The binder covers a patch of an XRE family transcriptional regulator where proline, leucine and aromatic side chains lie beside a glutamate and an arginine. Part of this surface is helical, and part belongs to a loop near the end of the chain.

Target sequence: MTLSEFFKSATPDERHRLAAACETSSEYLRHCVAKRRKPSPELARKLCAAEPRFTLAELRPDLWAYNSPNEASS

Starting minibinder, 73 residues: SNPALMAVIQQYRNYRKWRRENGGSGPYTKDDVSILSFILEKLTEIEKKVESAEDKRIIRRLKRRIERMLAQQ

The two are predicted to dock like this:
């Protein structure tokens, strides 16, 4: 789940609870979505800790995405 | 090699690239600590599961390096 996807369905209360858990504001998180800014590495980890549907690979693919060299699925 | 170990090694390489792009030799910030502690946590988990002596040596070497980096910030 990306931050943009979260904001599509989240209530104001859910946004405020997420922001409080991450030690930021719901307005700051909305600004990240609106400006297409990736959360900082620290914020990305806090987001995943507070909302398990987030993944680090989706929030910061530059740091946490991995493509297997062999494309092994098994 | 263990696919989970290969993924974490790539994440460490991604961190090195990110750091070069975002300050290079500057002081460690909360962002550096957040990335490095994640990698260290994953290495600890993988270490418990791998049986290969070579993979264990790779993990222990990388863990010691990251621990030294975090201790000297």
């Amino acid at each position: 789940m990306t931050l943009s996807e979260f904001f599509k369905s989240a209530t104001p209360d859910e946004r405020h609870r997420l922001a409080a858990a991450c030690e930021t504001s719901s307005e700051y998180l909305r600004h990240c979505v609106a400006k297409r800014r990736k959360p900082s590495p620290e914020l990305a980890r806090k987001l995943c800790a507070a909302e398990p549907r987030f993944t680090l690979a989706e929030l910061r693919p530059d740091l946490w995405a991995y493509n297997s060299p062999n494309e092994a699925s098994s | 090699s263990n696919p989970a170990l290969m993924a974490v090694i790539q994440q460490y390489r991604n961190y090195r690239k990110w750091r070069r792009e975002n300050g290079g030799s500057g002081p460690y910030t909360k962002d550096d600590v957040s990335i490095l502690s994640f990698i260290l946590e994953k290495l600890t988990e993988i270490e418990k599961k791998v049986e290969s002596a070579e993979d264990k040596r790779i993990i222990r070497r990388l863990k010691r390096r990251i621990e030294r980096m975090l201790a000297q910030q």

The binder's first helix lies mainly along target Leu63, Trp64 and Tyr66, while its second covers target Pro41, Glu42 and Arg45 and also reaches Trp64. All structures and changes in binding here are predictions, not measurements. Each design is compared with the parent sequence, the best one so far.

The first design makes E41R, replacing a binder glutamate that forms a salt bridge with target Arg45. Predicted target engagement is greatly reduced relative to the parent sequence. No reliable bound arrangement emerges, probably because an attraction becomes a repulsion with nothing in this sequence to compensate.

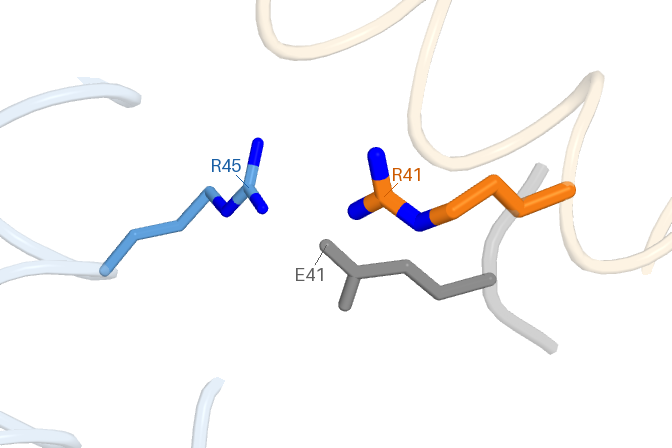
E41R near target Arg45, with the old side chain in gray, the new one in orange and target residues in blue. Here and below, any dashes link polar atoms that lie close in one sampled model; some don't hold up in repeat predictions, and the text doesn't count them.

Next, Q10M, N14V, K30H and E41W are examined. Binder Gln10 touches target Tyr66, Asn14 hydrogen-bonds to the backbone of target Leu63, Lys30 meets target Glu42, and Glu41 pairs with target Arg45. Predicted binding is sharply diminished, and the binder cannot be placed with confidence. Losing both the hydrogen bond and the salt bridge may be responsible.

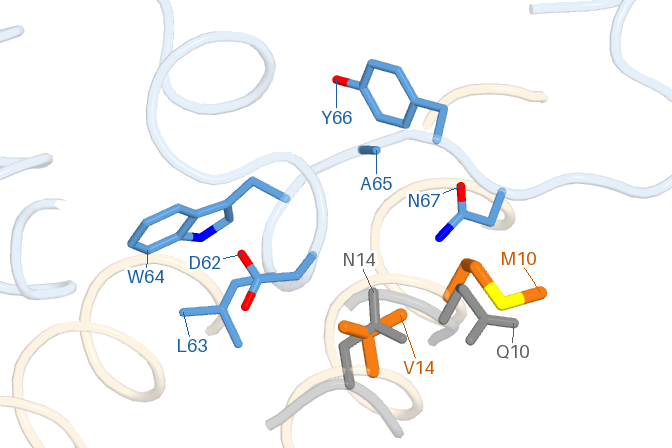
N14V and Q10M beside the target stretch from Asp62 to Asn67.

Another design combines Q11Y, K30E, S34D and S37D. Binder Gln11 bonds to the backbone of target Trp64, Lys30 and Ser34 touch target Glu42, and Ser37 bonds to target Arg45. The set is predicted to render the binder far less sticky. Its position is unresolved, but the added acids plausibly repel target Glu42.

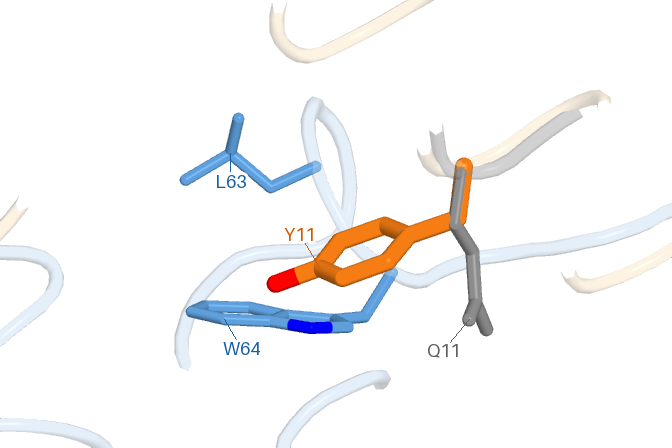
Q11Y overlaid on the parent pose, with target Leu63 and Trp64.

W18Y, D31N and F38L come together. Binder Trp18 rests on target Pro41 and Leu63, Asp31 bonds to the backbone of target Glu42, and Phe38 lies against target Arg45, Leu56 and Trp64. The computed call is weakened binding. The binder shifts, with Tyr18 bonding to target Glu42, Asn31 bonding to target Arg45, and Leu38 touching target Trp64 and Tyr66. The new bonds may not repay the packing that the larger rings provide against the target's leucines.

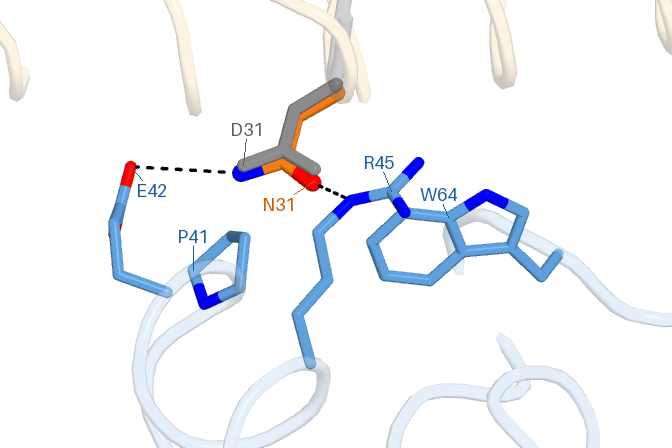
D31N with target Pro41, Glu42, Arg45 and Trp64, the parent binder overlaid on the new pose.

W18E, S34R and F38Q replace the same two aromatic residues, along with the serine beside target Glu42 and Arg45. Modelled engagement falls far below that of the parent sequence. No dependable complex results, likely because polar side chains cover the hydrophobic patch poorly.

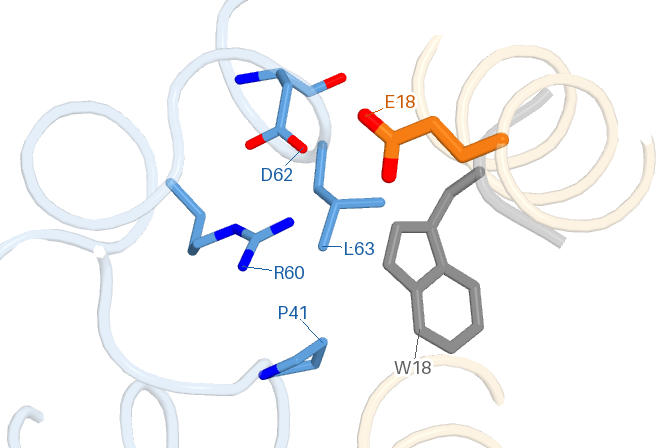
W18E overlaid on the parent pose, with target Pro41, Arg60, Asp62 and Leu63.

Here A7V, N14Q, I35E and E41R are examined. Binder Ala7 touches target Tyr66, Asn14 and Glu41 hold target Leu63 and Arg45 respectively, and Ile35 nestles among target Pro41, Leu63 and Trp64. Expected binding is greatly diminished, leaving no trustworthy contacts. Burying a charge at binder position 35 is one plausible cause among several.

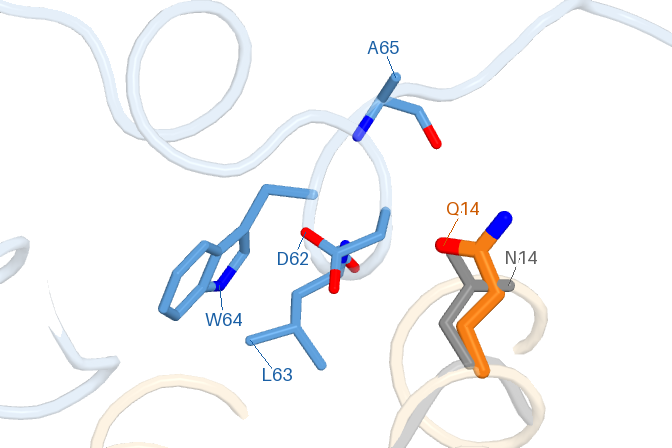
N14Q overlaid on the parent pose, with target Asp62 through Ala65.

F38Q alone removes the ring lying against target Arg45, Leu56 and Trp64. In the prediction, it renders the binder much less sticky. No convincing placement remains, suggesting that this site needs a large nonpolar face that glutamine cannot supply.

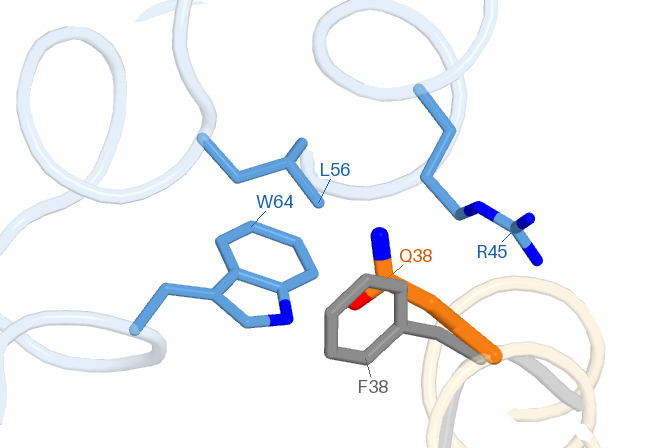
F38Q overlaid on the parent pose, with target Arg45, Leu56 and Trp64.

A7V alone enlarges the binder alanine that touches target Tyr66. The predicted binding call is essentially unchanged, and the substitution is not kept. Valine meets the same tyrosine, apparently fitting without adding much in this setting.

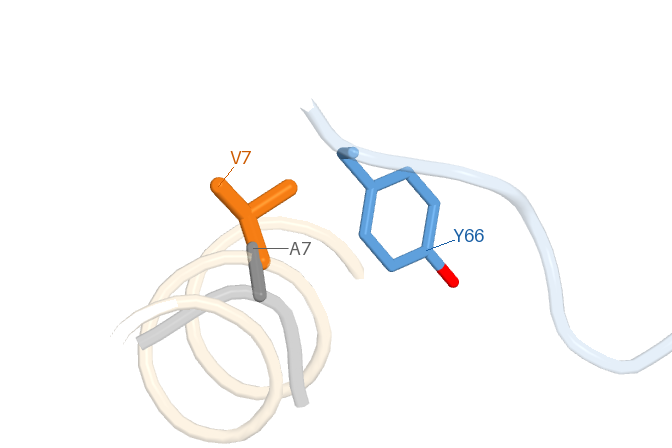
A7V beside target Tyr66.

I35K puts lysine in place of the isoleucine set among target Pro41, Leu63 and Trp64. The computed effect on engagement is a large reduction. The binder has no clear position, consistent with a nonpolar site that accommodates charge poorly.

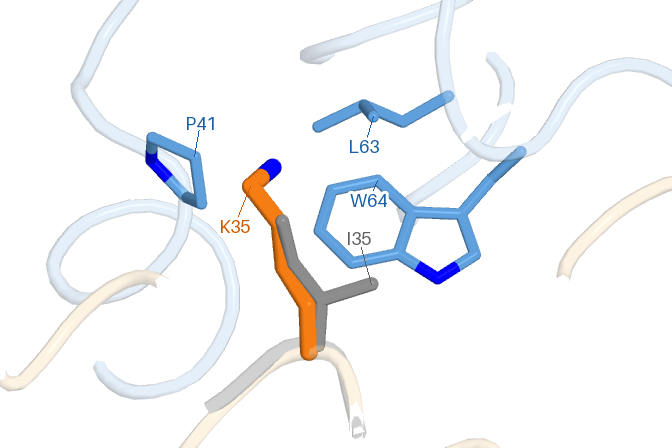
I35K overlaid on the parent pose, with target Pro41, Leu63 and Trp64.

Now A7W is examined, again at the alanine facing target Tyr66. Modelled binding is severely diminished, with no reliable pose. Since valine is tolerated, tryptophan may simply be too bulky beside the target loop.

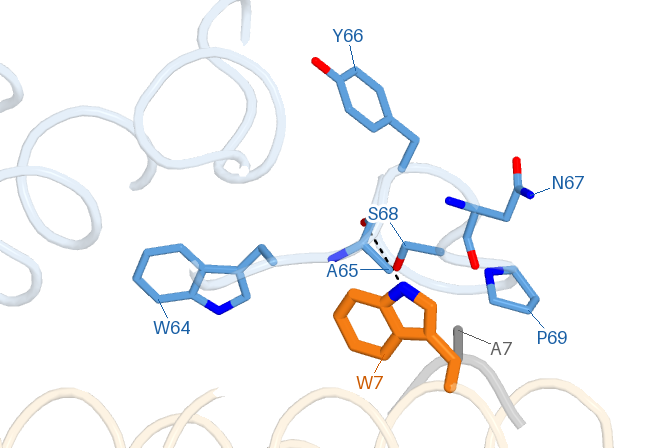
A7W beside the target loop from Trp64 to Pro69.

V8A, S34A and K42M are made with the starting design still the parent sequence. Binder Val8 and Lys42 have no lasting target contacts, while Ser34 touches target Glu42 and bonds through its own backbone to target Arg45. The trio is predicted to make the binder stickier and is carried forward. Ala34 keeps the backbone bond and fits against target Pro41, Glu42 and Arg45, Met42 reaches target Tyr66 and Pro69, and Ala8 stays out of steady contact. Binder Gln11 trades its bond to the target backbone at Trp64 for bonds at Leu63 and Ala65. Extra nonpolar packing may explain the gain, though no substitution can be credited alone.

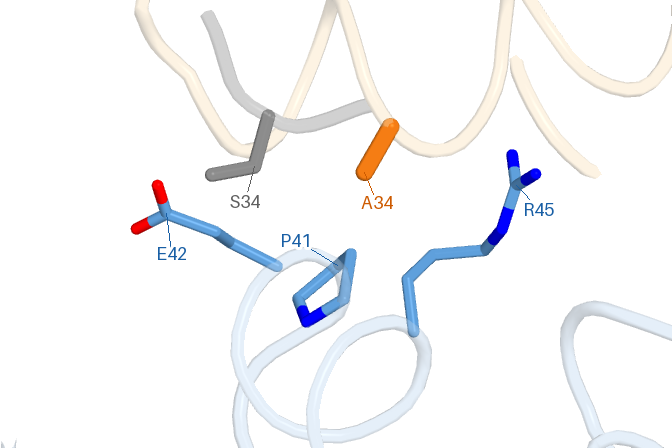
S34A with target Pro41, Glu42 and Arg45.

A7V returns in this new parent sequence, where Ala7 still touches target Tyr66. The computed call is improved binding, and the substitution is kept. Binder Met6 and Gln10 join Val7 against that tyrosine, while Gln11 regains its packing against target Trp64 but loses its bonds to the target backbone. The preceding substitutions apparently let a previously neutral valine help seat the helix.

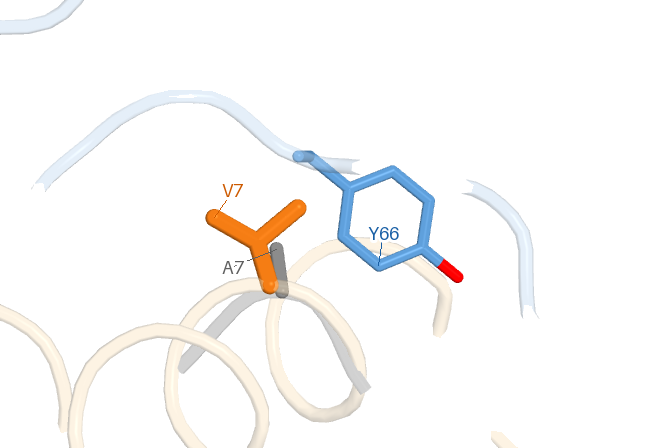
A7V with target Tyr66, the parent binder overlaid on the new pose.

N14Y, W18N and A34Q follow. Binder Asn14 contacts target Asp62 and Leu63, Trp18 covers target Pro41 and Leu63, and Ala34 sits against target Glu42 and Arg45. Predicted engagement is reduced by a wide margin, and the bound arrangement is uncertain. Crowding at two close contacts and loss of the tryptophan's cover could each contribute.

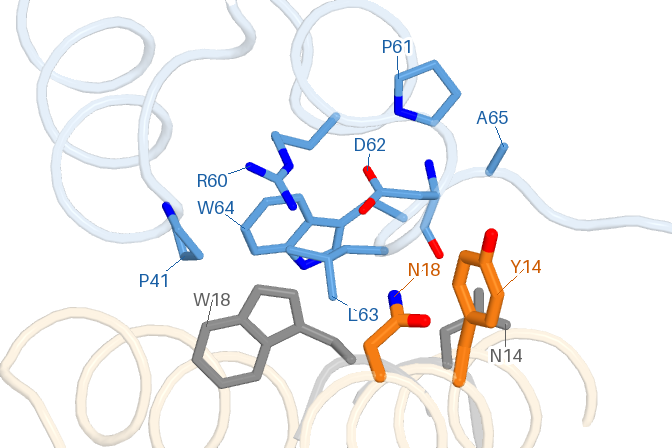
N14Y and W18N overlaid on the parent pose, with target Pro41 and Arg60 through Ala65.

Here M6R, Q11N, F38T and M69I are examined. Binder Met6 touches target Tyr66, Gln11 touches target Trp64, Phe38 spans target Arg45, Leu56 and Trp64, and Met69 has no steady partner. Predicted binding is diminished. Arg6 loses contact, Ile69 gains none, and Asn11 adds a bond to the backbone of target Ala65. Thr38 bonds to target Arg45 and touches Trp64 but misses Leu56. Thinner packing there and around target Tyr66 is the likely cost.

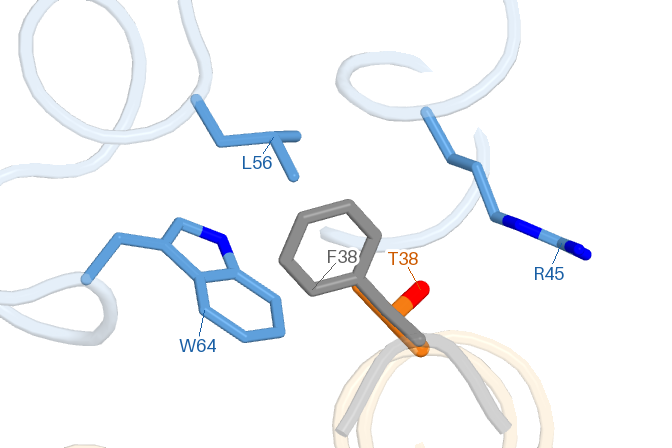
F38T with target Arg45, Leu56 and Trp64.

The next design carries Q11N, E41R, E51T and A53P. Binder Gln11 rests on target Trp64 and Glu41 pairs with target Arg45, while Glu51 and Ala53 make no regular contact. Together they render the binder stickier in the prediction, and all four are kept. Asn11 bonds to target Ser68 and the backbone of target Ala65. Arg41, although close to the like charge of target Arg45, forms a salt bridge with target Glu71 and bonds to its backbone. Binder Val7 moves from target Tyr66 to Asn67 and Ser68, and binder Thr51 and Pro53 remain off the interface. An acidic partner may explain why arginine is accommodated here, but the individual contributions are not separated.

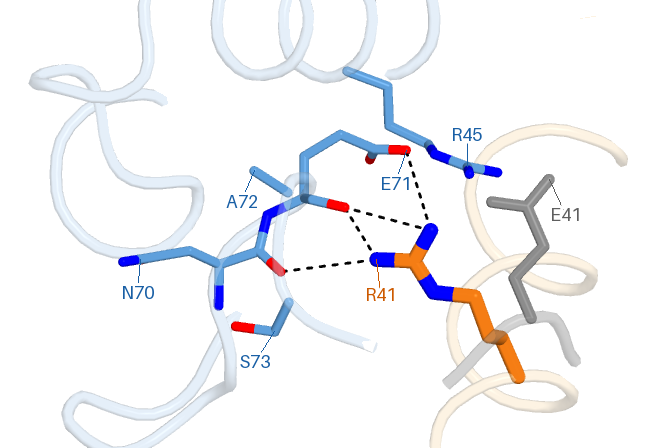
E41R with target Arg45 and Asn70 through Ser73.

V7Q, W18D, D31V and I35M are then combined. Binder Val7 touches target Asn67 and Ser68, Asp31 bonds to the backbone of target Glu42, and Trp18 and Ile35 share target Pro41 and Leu63. The modelled call is greatly weakened binding, without a credible pose. Placing an acid against the hydrophobic patch and removing a hydrogen bond are plausible causes.

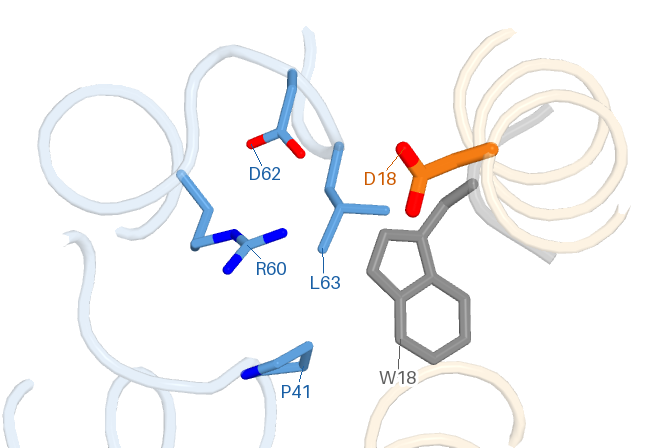
W18D overlaid on the parent pose, with target Pro41, Arg60, Asp62 and Leu63.

The best design overall carries A7V, V8A, Q11N, S34A, E41R, K42M, E51T and A53P. It is predicted to bind far better than the start, with a confidently modelled interface.

Final sequence: SNPALMVAIQNYRNYRKWRRENGGSGPYTKDDVAILSFILRMLTEIEKKVTSPEDKRIIRRLKRRIERMLAQQ

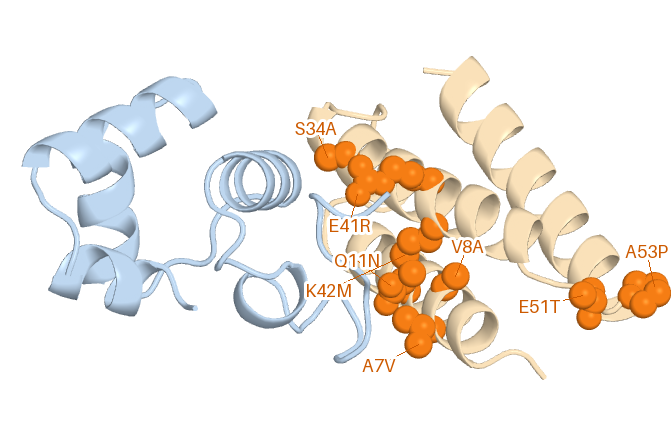
The final complex, with the target in pale blue, the binder in pale orange and side chains that differ from the start as orange spheres.

Against this target, the predictions favor a hydrophobic center of binder Trp18, Ile35 and Phe38 over target Pro41, Leu56, Leu63 and Trp64, with single substitutions supporting positions 35 and 38 most directly. Around it, short polar side chains at binder positions 11, 14 and 31 bond to the target backbone, and Ser37 bonds to target Arg45. The favored binder also has a small residue at 34, a modest nonpolar one at 7 and methionine at 42. The predictions disfavor charged or polar replacements in the center, a smaller side chain at 38, great bulk at 7, and arginine at 41 unless it finds a partner such as target Glu71.